# Variants of a minibinder against a Bacteroidota outer membrane protein

The target was an outer membrane protein from Bacteroidota.

Target sequence: MKTTTIKASIISLFISTALVGFTSCENKTETHAEEKHSESKTEEVAKDQNDAKFNDNDDEKNAKFLVKAAEINLEEIALGKLAQEKSTNADVKELGKMMEKAHTKAFEDLKGLASKKGISIPTENTEDIKNAWTKLNDKTDQKDFNKAYTDKMVSGHKDAVDLFEKQSTESSDADIRAWATSMLPELRTHLDHAVTVQNKVDKK

Starting binder sequence: NREFMTLPERIADFQRRKATQSPPVQEELDRLLELRQAKGSSPEDIIADLEAPLDAMEIQAQRAREEGAAQ

Structure prediction before any mutation:
Amino acid sequence: MKTTTIKASIISLFISTALVGFTSCENKTETHAEEKHSESKTEEVAKDQNDAKFNDNDDEKNAKFLVKAAEINLEEIALGKLAQEKSTNADVKELGKMMEKAHTKAFEDLKGLASKKGISIPTENTEDIKNAWTKLNDKTDQKDFNKAYTDKMVSGHKDAVDLFEKQSTESSDADIRAWATSMLPELRTHLDHAVTVQNKVDKK
Amino acid sequence: NREFMTLPERIADFQRRKATQSPPVQEELDRLLELRQAKGSSPEDIIADLEAPLDAMEIQAQRAREEGAAQ
């Protein structure tokens, strides 16, 4: 039986200096508006609703984070479906399946969190997502497709890990901090898997 | 319920629950602990900040087990 080493550090309170970085969340997509009593349809509508609702710096930062998180999840779902459909490489298809499944669940959780906080998030693919999808779909050569997809998965997850790491400690909202922390183990696992598949694809 | 637990009881409960989690989850909670200690947060604030994400992680783990069993 493994003995759990007590984390006396929680009680001992030894202080060590940590370097804390700051970064801005940035959303740069636009799409047409759609309505049916929806508070968030497109990125532009979500941002407008948040701007009308929040004028405090912390609230704006929290809203920007959740909007960006929504875009990340929507993109991973859309590109994951495409990889499953278009790739003939079994590792790439499995990566795509993992992305679609995990980020669909993450997006459902995010919708609940956003609703609880009164923050509007996009629920439609943004123009940037549609453009990324088209760039991948237009690659007819399997090697080019697999490389572009896996490169996108690695860079996207590096950015996501960095963003969620910062928000896990810096968000002013305790629920948002807790959610960001809870997503990090899976995001790191996704990144490691994406790098593994990228390396396999790069060697072919 | 945590509402009527002393701080030492909450810490012990947290440690026991953390120990049942996968290594990546344990590592993430350890990272968060280190960051909060470096900021000088009180033990009361630290335990609350660790309990909330652990609650979410346990829910995620339970859903994954149920989904795997349904397969």

All structures and effects on binding were computed, and none was measured.

## 1. F14P+L50Y

According to the prediction, F14P+L50Y made the binder far worse at holding the target. Neither F14 in binder helix 1 nor L50 in helix 3 had a stable target contact, and the variant could not be placed reliably. Proline disrupts helices and tyrosine needs more room than leucine, so the binder's own fold may have suffered, though the two effects could not be separated.

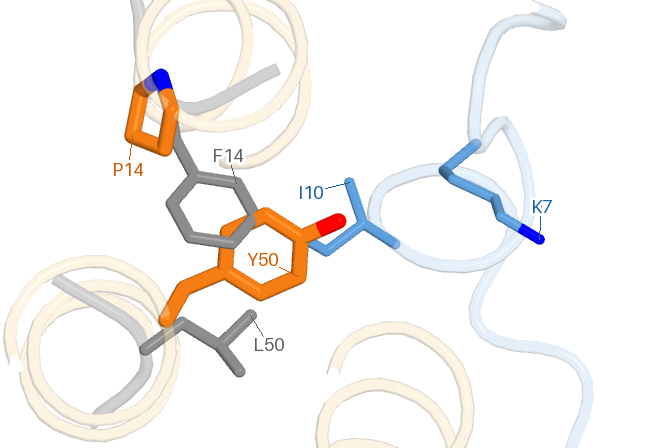
F14P+L50Y laid onto the earlier pose near target K7 and I10, with old side chains in gray, new ones in orange and target residues in blue. In every panel, a dashed line is a polar contact in that particular model; the discussion ignores those that don't recur across predictions.

## 2. A38N+A52F

With A38N+A52F, binding would probably be severely compromised. A38 in binder helix 2 had no lasting target contact, while A52 in helix 3 only grazed target A178. The variant yielded no dependable binding pose. A phenyl ring may have crowded the edge of the interface, or asparagine may have weakened helix 2. The starting design remained the running best.

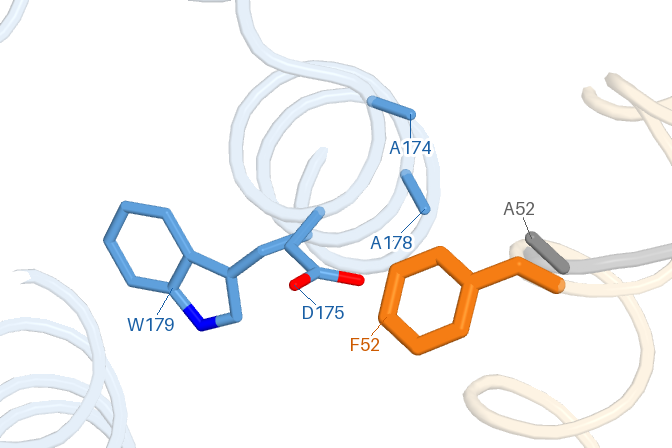
A52F laid onto the earlier pose, with target A174, D175, A178 and W179.

## 3. V25L+P53E

For V25L+P53E, predicted affinity worsened sharply. V25 in binder helix 2 had rested on target P185, and P53 in helix 3 on target A178 and T181. No reliable complex emerged for the variant. Glutamate would put a charge against a small, largely nonpolar patch, which offered a plausible explanation, but the larger leucine could also have contributed.

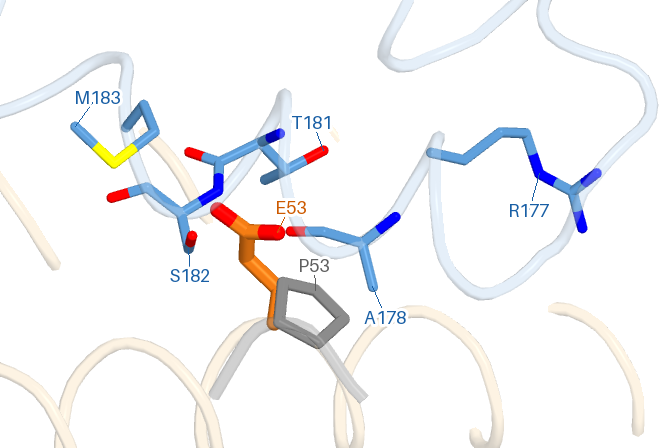
P53E laid onto the earlier pose, with target R177, A178, T181, S182 and M183.

## 4. M57F

In a word, the prediction for M57F was better. M57 in binder helix 3 had lain against target S182 and P185. Phenylalanine kept those contacts and also reached target T181, while the pose shifted and binder Q60 gained a hydrogen bond to the backbone of target S182. The flat, rigid ring probably covered this stretch of target helix more fully than flexible methionine. The variant became the running best.

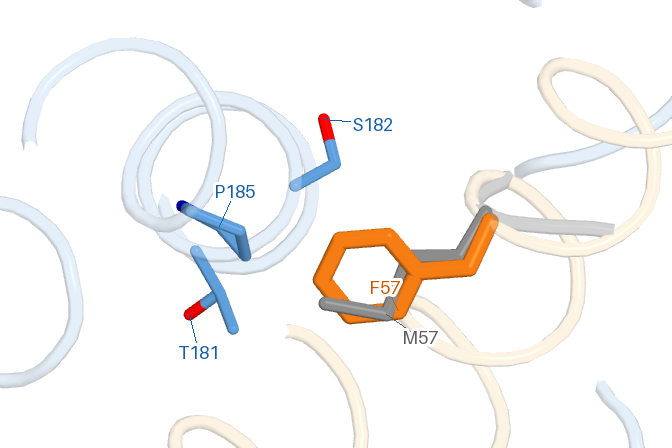
M57F with target T181, S182 and P185, the old binder laid onto the new pose.

## 5. P43V+D55Q

Carrying P43V+D55Q, the binder was predicted to bind far worse than the running best. Both positions lay in binder helix 3 without steady contact with the target, and the variant's placement was uncertain. The contacts did not explain the loss, and the pair was dropped.

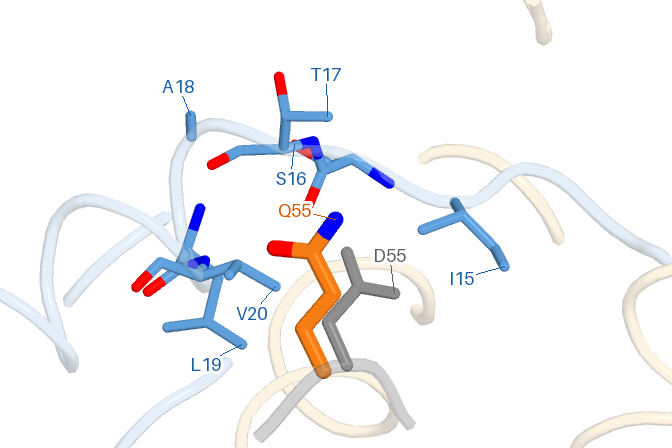
D55Q laid onto the earlier pose, with target residues I15 through V20.

## 6. I11Y+V25Y

For modelled binding, I11Y+V25Y was detrimental. The binder's I11, in helix 1, had brushed the target's own I11, whereas tyrosine there made no stable contact. Binder Y25 sat against target P185 as valine had, but the pose shifted and the salt bridge between binder E67 and target K105 was lost. The added bulk may have displaced the binder, though neither tyrosine could be singled out. Neither was kept.

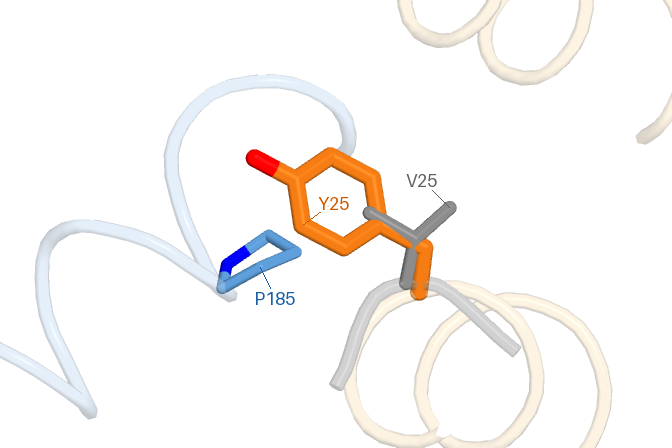
V25Y beside target P185.

## 7. R63Y

The prediction indicated that R63Y loosened the binder's hold on the target. R63 in binder helix 3 had formed a salt bridge with target D109. Tyrosine only skimmed target K105, and the binder adopted a different pose. A neutral aromatic ring seemed less suited to this charged part of the target than a flexible, charged side chain, and R63 stayed.

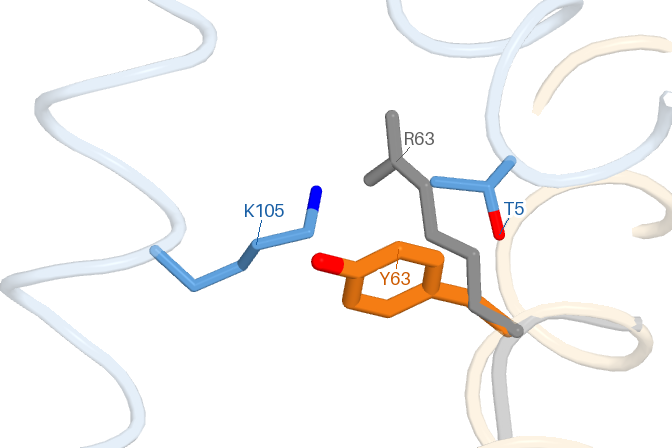
R63Y with target T5 and K105, the old binder laid onto the new pose.

## 8. R36L

If R36L were made, binding would probably be greatly improved. R36 in binder helix 2 had leaned on target T169 while holding its positive charge close to target R177. Leucine showed no steady target contact in the resulting pose, which differed from the previous one. The gain therefore seemed to come from relieving repulsion near target R177, the salt-bridge partner of binder D49. R36L joined M57F in the running best.

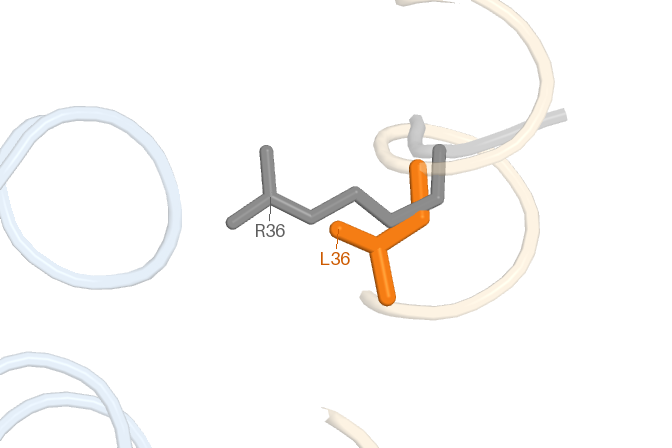
R36L, the old binder laid onto the new pose, with no target residue close enough to be drawn.

## 9. L35R

With L35R, computed affinity was roughly maintained. L35 in binder helix 2 had packed against target T169. In a different pose, arginine preserved that contact and added a hydrogen bond to target S168, but also brought a positive charge near target R188. The new bond and the repulsion may have offset each other. The running best was unchanged.

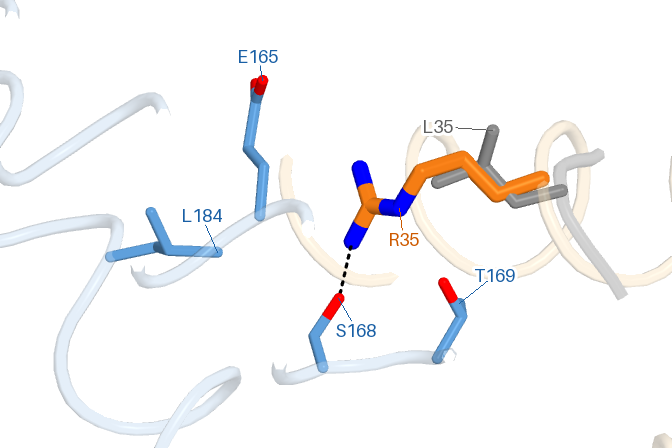
L35R with target E165, S168, T169 and L184.

## 10. F57Y

The predicted effect of F57Y came down to one word: worse. Like phenylalanine, tyrosine at this helix 3 position covered target T181, S182 and P185. It also formed a hydrogen bond to the backbone of T181, and the pose changed. Stripping water from the hydroxyl, or moving the binder to accommodate it, may have cost more than the bond returned. F57 was retained.

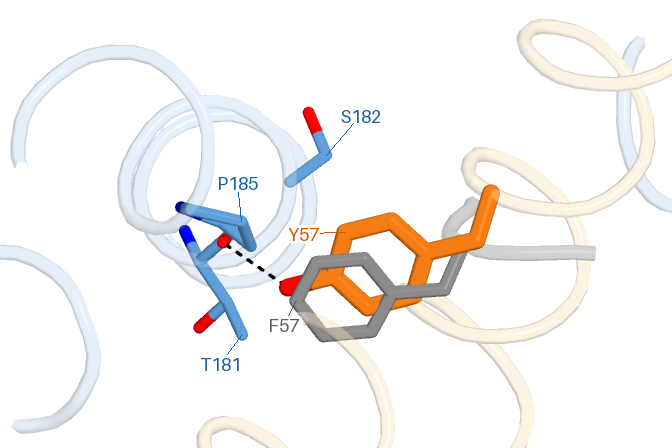
F57Y with target T181, S182 and P185.

## 11. Q60E+G68F

A binder carrying Q60E+G68F was expected to bind much more weakly than the running best. In binder helix 3, Q60 had hydrogen-bonded to the backbone of target S182, while G68 had no regular partner. The variant had no trustworthy pose. Glutamate cannot donate a hydrogen bond as glutamine does, and its charge might be repelled by target D109, but an effect of the bulky phenylalanine could not be excluded.

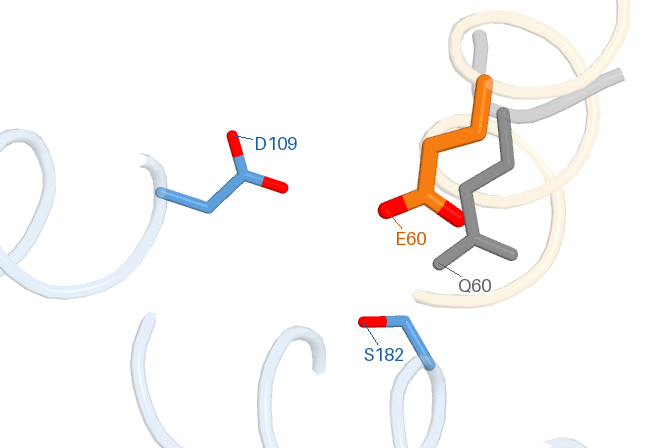
Q60E laid onto the earlier pose, with target D109 and S182.

## 12. L35R+A56L

For binding to the target, L35R+A56L was predicted to be beneficial. A56 in binder helix 3 had scarcely reached target S182, whereas leucine, in a different pose, settled against target A178, W179 and S182. Binder R35 kept leucine's contact with target T169, added packing on E165 and a hydrogen bond to S168, and again lay near R188.

Because L35R alone had been neutral on the same background, the gain probably came from A56L filling space that alanine left open, either independently or together with the arginine. Both changes entered the running best.

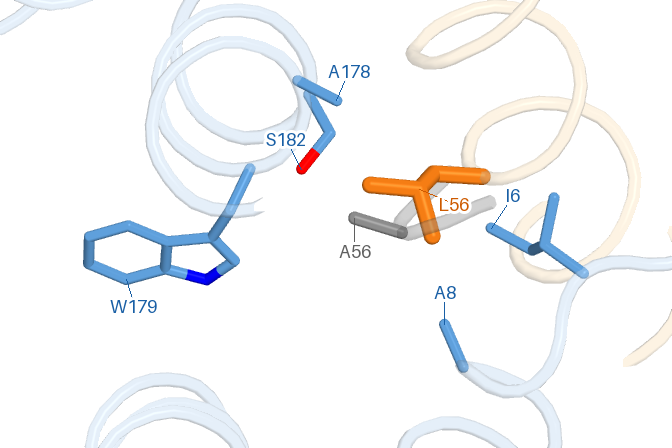
A56L with target I6, A8, A178, W179 and S182.

## 13. R31Y

According to the prediction, R31Y left the binder about as good at holding the target as before. R31 in binder helix 2 had lain against target R188 despite their like charges, and tyrosine kept that packing in a shifted pose. In contrast to round 8, removing a like-charge pairing brought no clear benefit, perhaps because arginines can stack with their charges screened by water. The change was not kept.

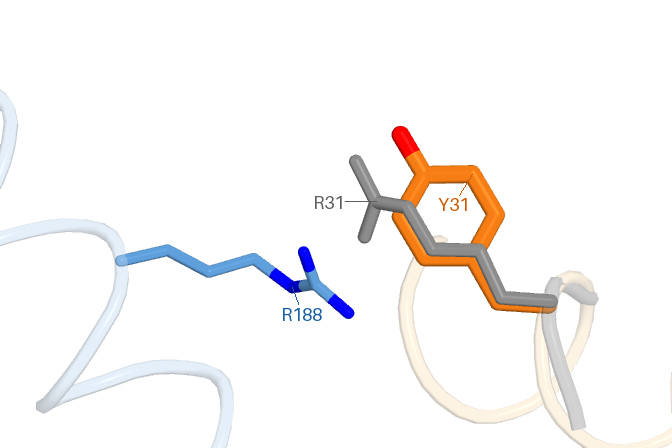
R31Y beside target R188.

## 14. R63E

With R63E, binding would probably be largely untouched. Arginine at this helix 3 position had paired with target D109, while glutamate, in a different pose, formed a salt bridge with target K105. The target offered both charges here, which may explain why a charge reversal was tolerated when the tyrosine of round 7 was not. The running best kept R63.

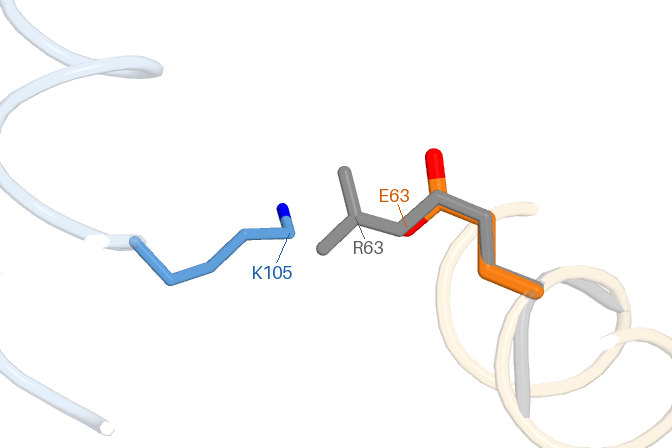
R63E with target K105, the old binder laid onto the new pose.

## 15. E3L

After E3L, predicted affinity stayed about level. The position lay in a loop near the binder's N-terminus, and neither glutamate nor leucine engaged the target consistently. Although the pose differed, the added hydrophobic side chain apparently found nothing to hold, and it was not carried forward.

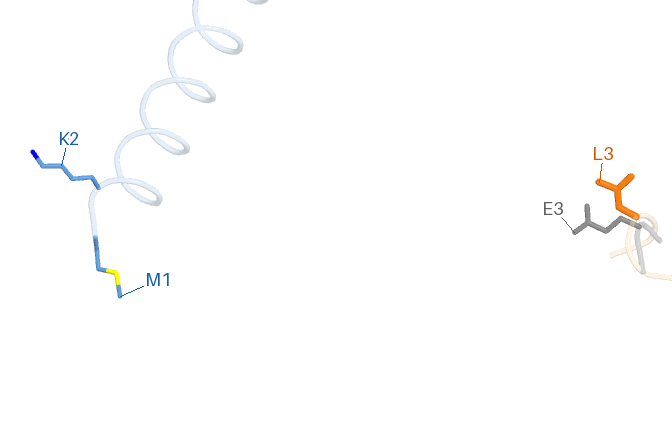
E3L with target M1 and K2.

## 16. D55E

Summed up in a word, the computed effect of D55E was neutral. D55 in binder helix 3 had no persistent target contact. In a shifted pose, the longer glutamate made only glancing contact with target K7, I10 and I11. The charge was conserved and these touches were probably too light to matter. D55 remained.

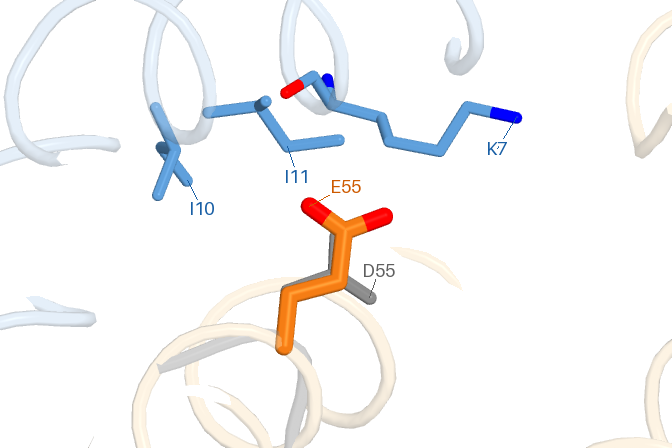
D55E with target K7, I10 and I11, the old binder laid onto the new pose.

## 17. D55E+L56R

Carrying D55E+L56R, the binder was predicted to bind much like the running best. In binder helix 3, E55 had no stable target contact, like the aspartate before it, and R56 lay against target A178, W179 and S182 as leucine had. The pose shifted, and binder R63 lost its salt bridge with target D109 at no evident net cost. Arginine's hydrocarbon stem probably stood in for leucine, suggesting that reach mattered more here than strict hydrophobicity. Neither change was adopted.

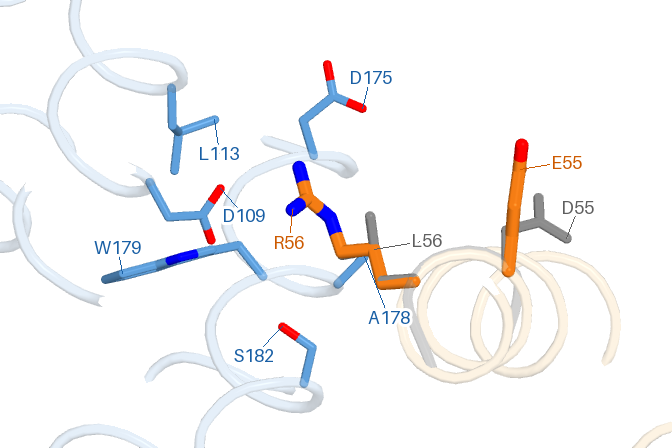
D55E+L56R with target D109, L113, D175, A178, W179 and S182, the old binder laid onto the new pose.

## The best design and what the predictions favored

The best design was that of round 12. It carried L35R+R36L+A56L+M57F and was predicted to bind far better than the starting design, with a confidently modelled interface.

Final binder sequence: NREFMTLPERIADFQRRKATQSPPVQEELDRLLERLQAKGSSPEDIIADLEAPLDLFEIQAQRAREEGAAQ

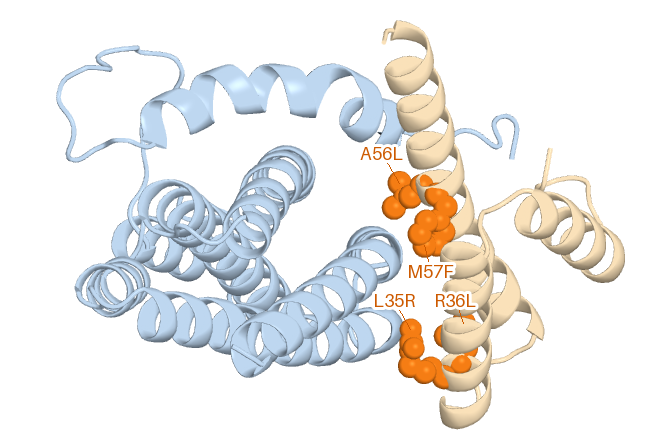
The whole final complex, with the target in pale blue, the binder in pale orange and the side chains that differ from the start as orange spheres.

The predictions favored close packing of binder helix 3 against the target's helical surface from A178 to P185. At binder position 57, phenylalanine did better than methionine or tyrosine. Position 56 appeared to need a side chain long enough to reach target A178 and W179, and either leucine or arginine served. Binder P53 rested on target A178 and T181, and binder Q60 bonded to the backbone of target S182. Both seemed worth keeping, although each was replaced only by glutamate and only alongside another change.

In binder helix 2, the predictions strongly favored uncharged leucine over arginine at position 36. In the final model, binder R35, L36 and K39 gathered around target T169, and binder L32 met target T181. Salt bridges surrounded the packed centre, joining binder E28, D49, R63 and E67 to target R188, R177, D109 and K105, respectively. Of these binder positions only 63 was varied, and it accepted either charge more readily than tyrosine.

The predictions argued against a positive charge close to target R177 and a hydroxyl on the ring at binder position 57. Less certainly, they also argued against acidic side chains at binder positions 53 and 60, and against changes likely to disturb the binder's helices, even away from the interface.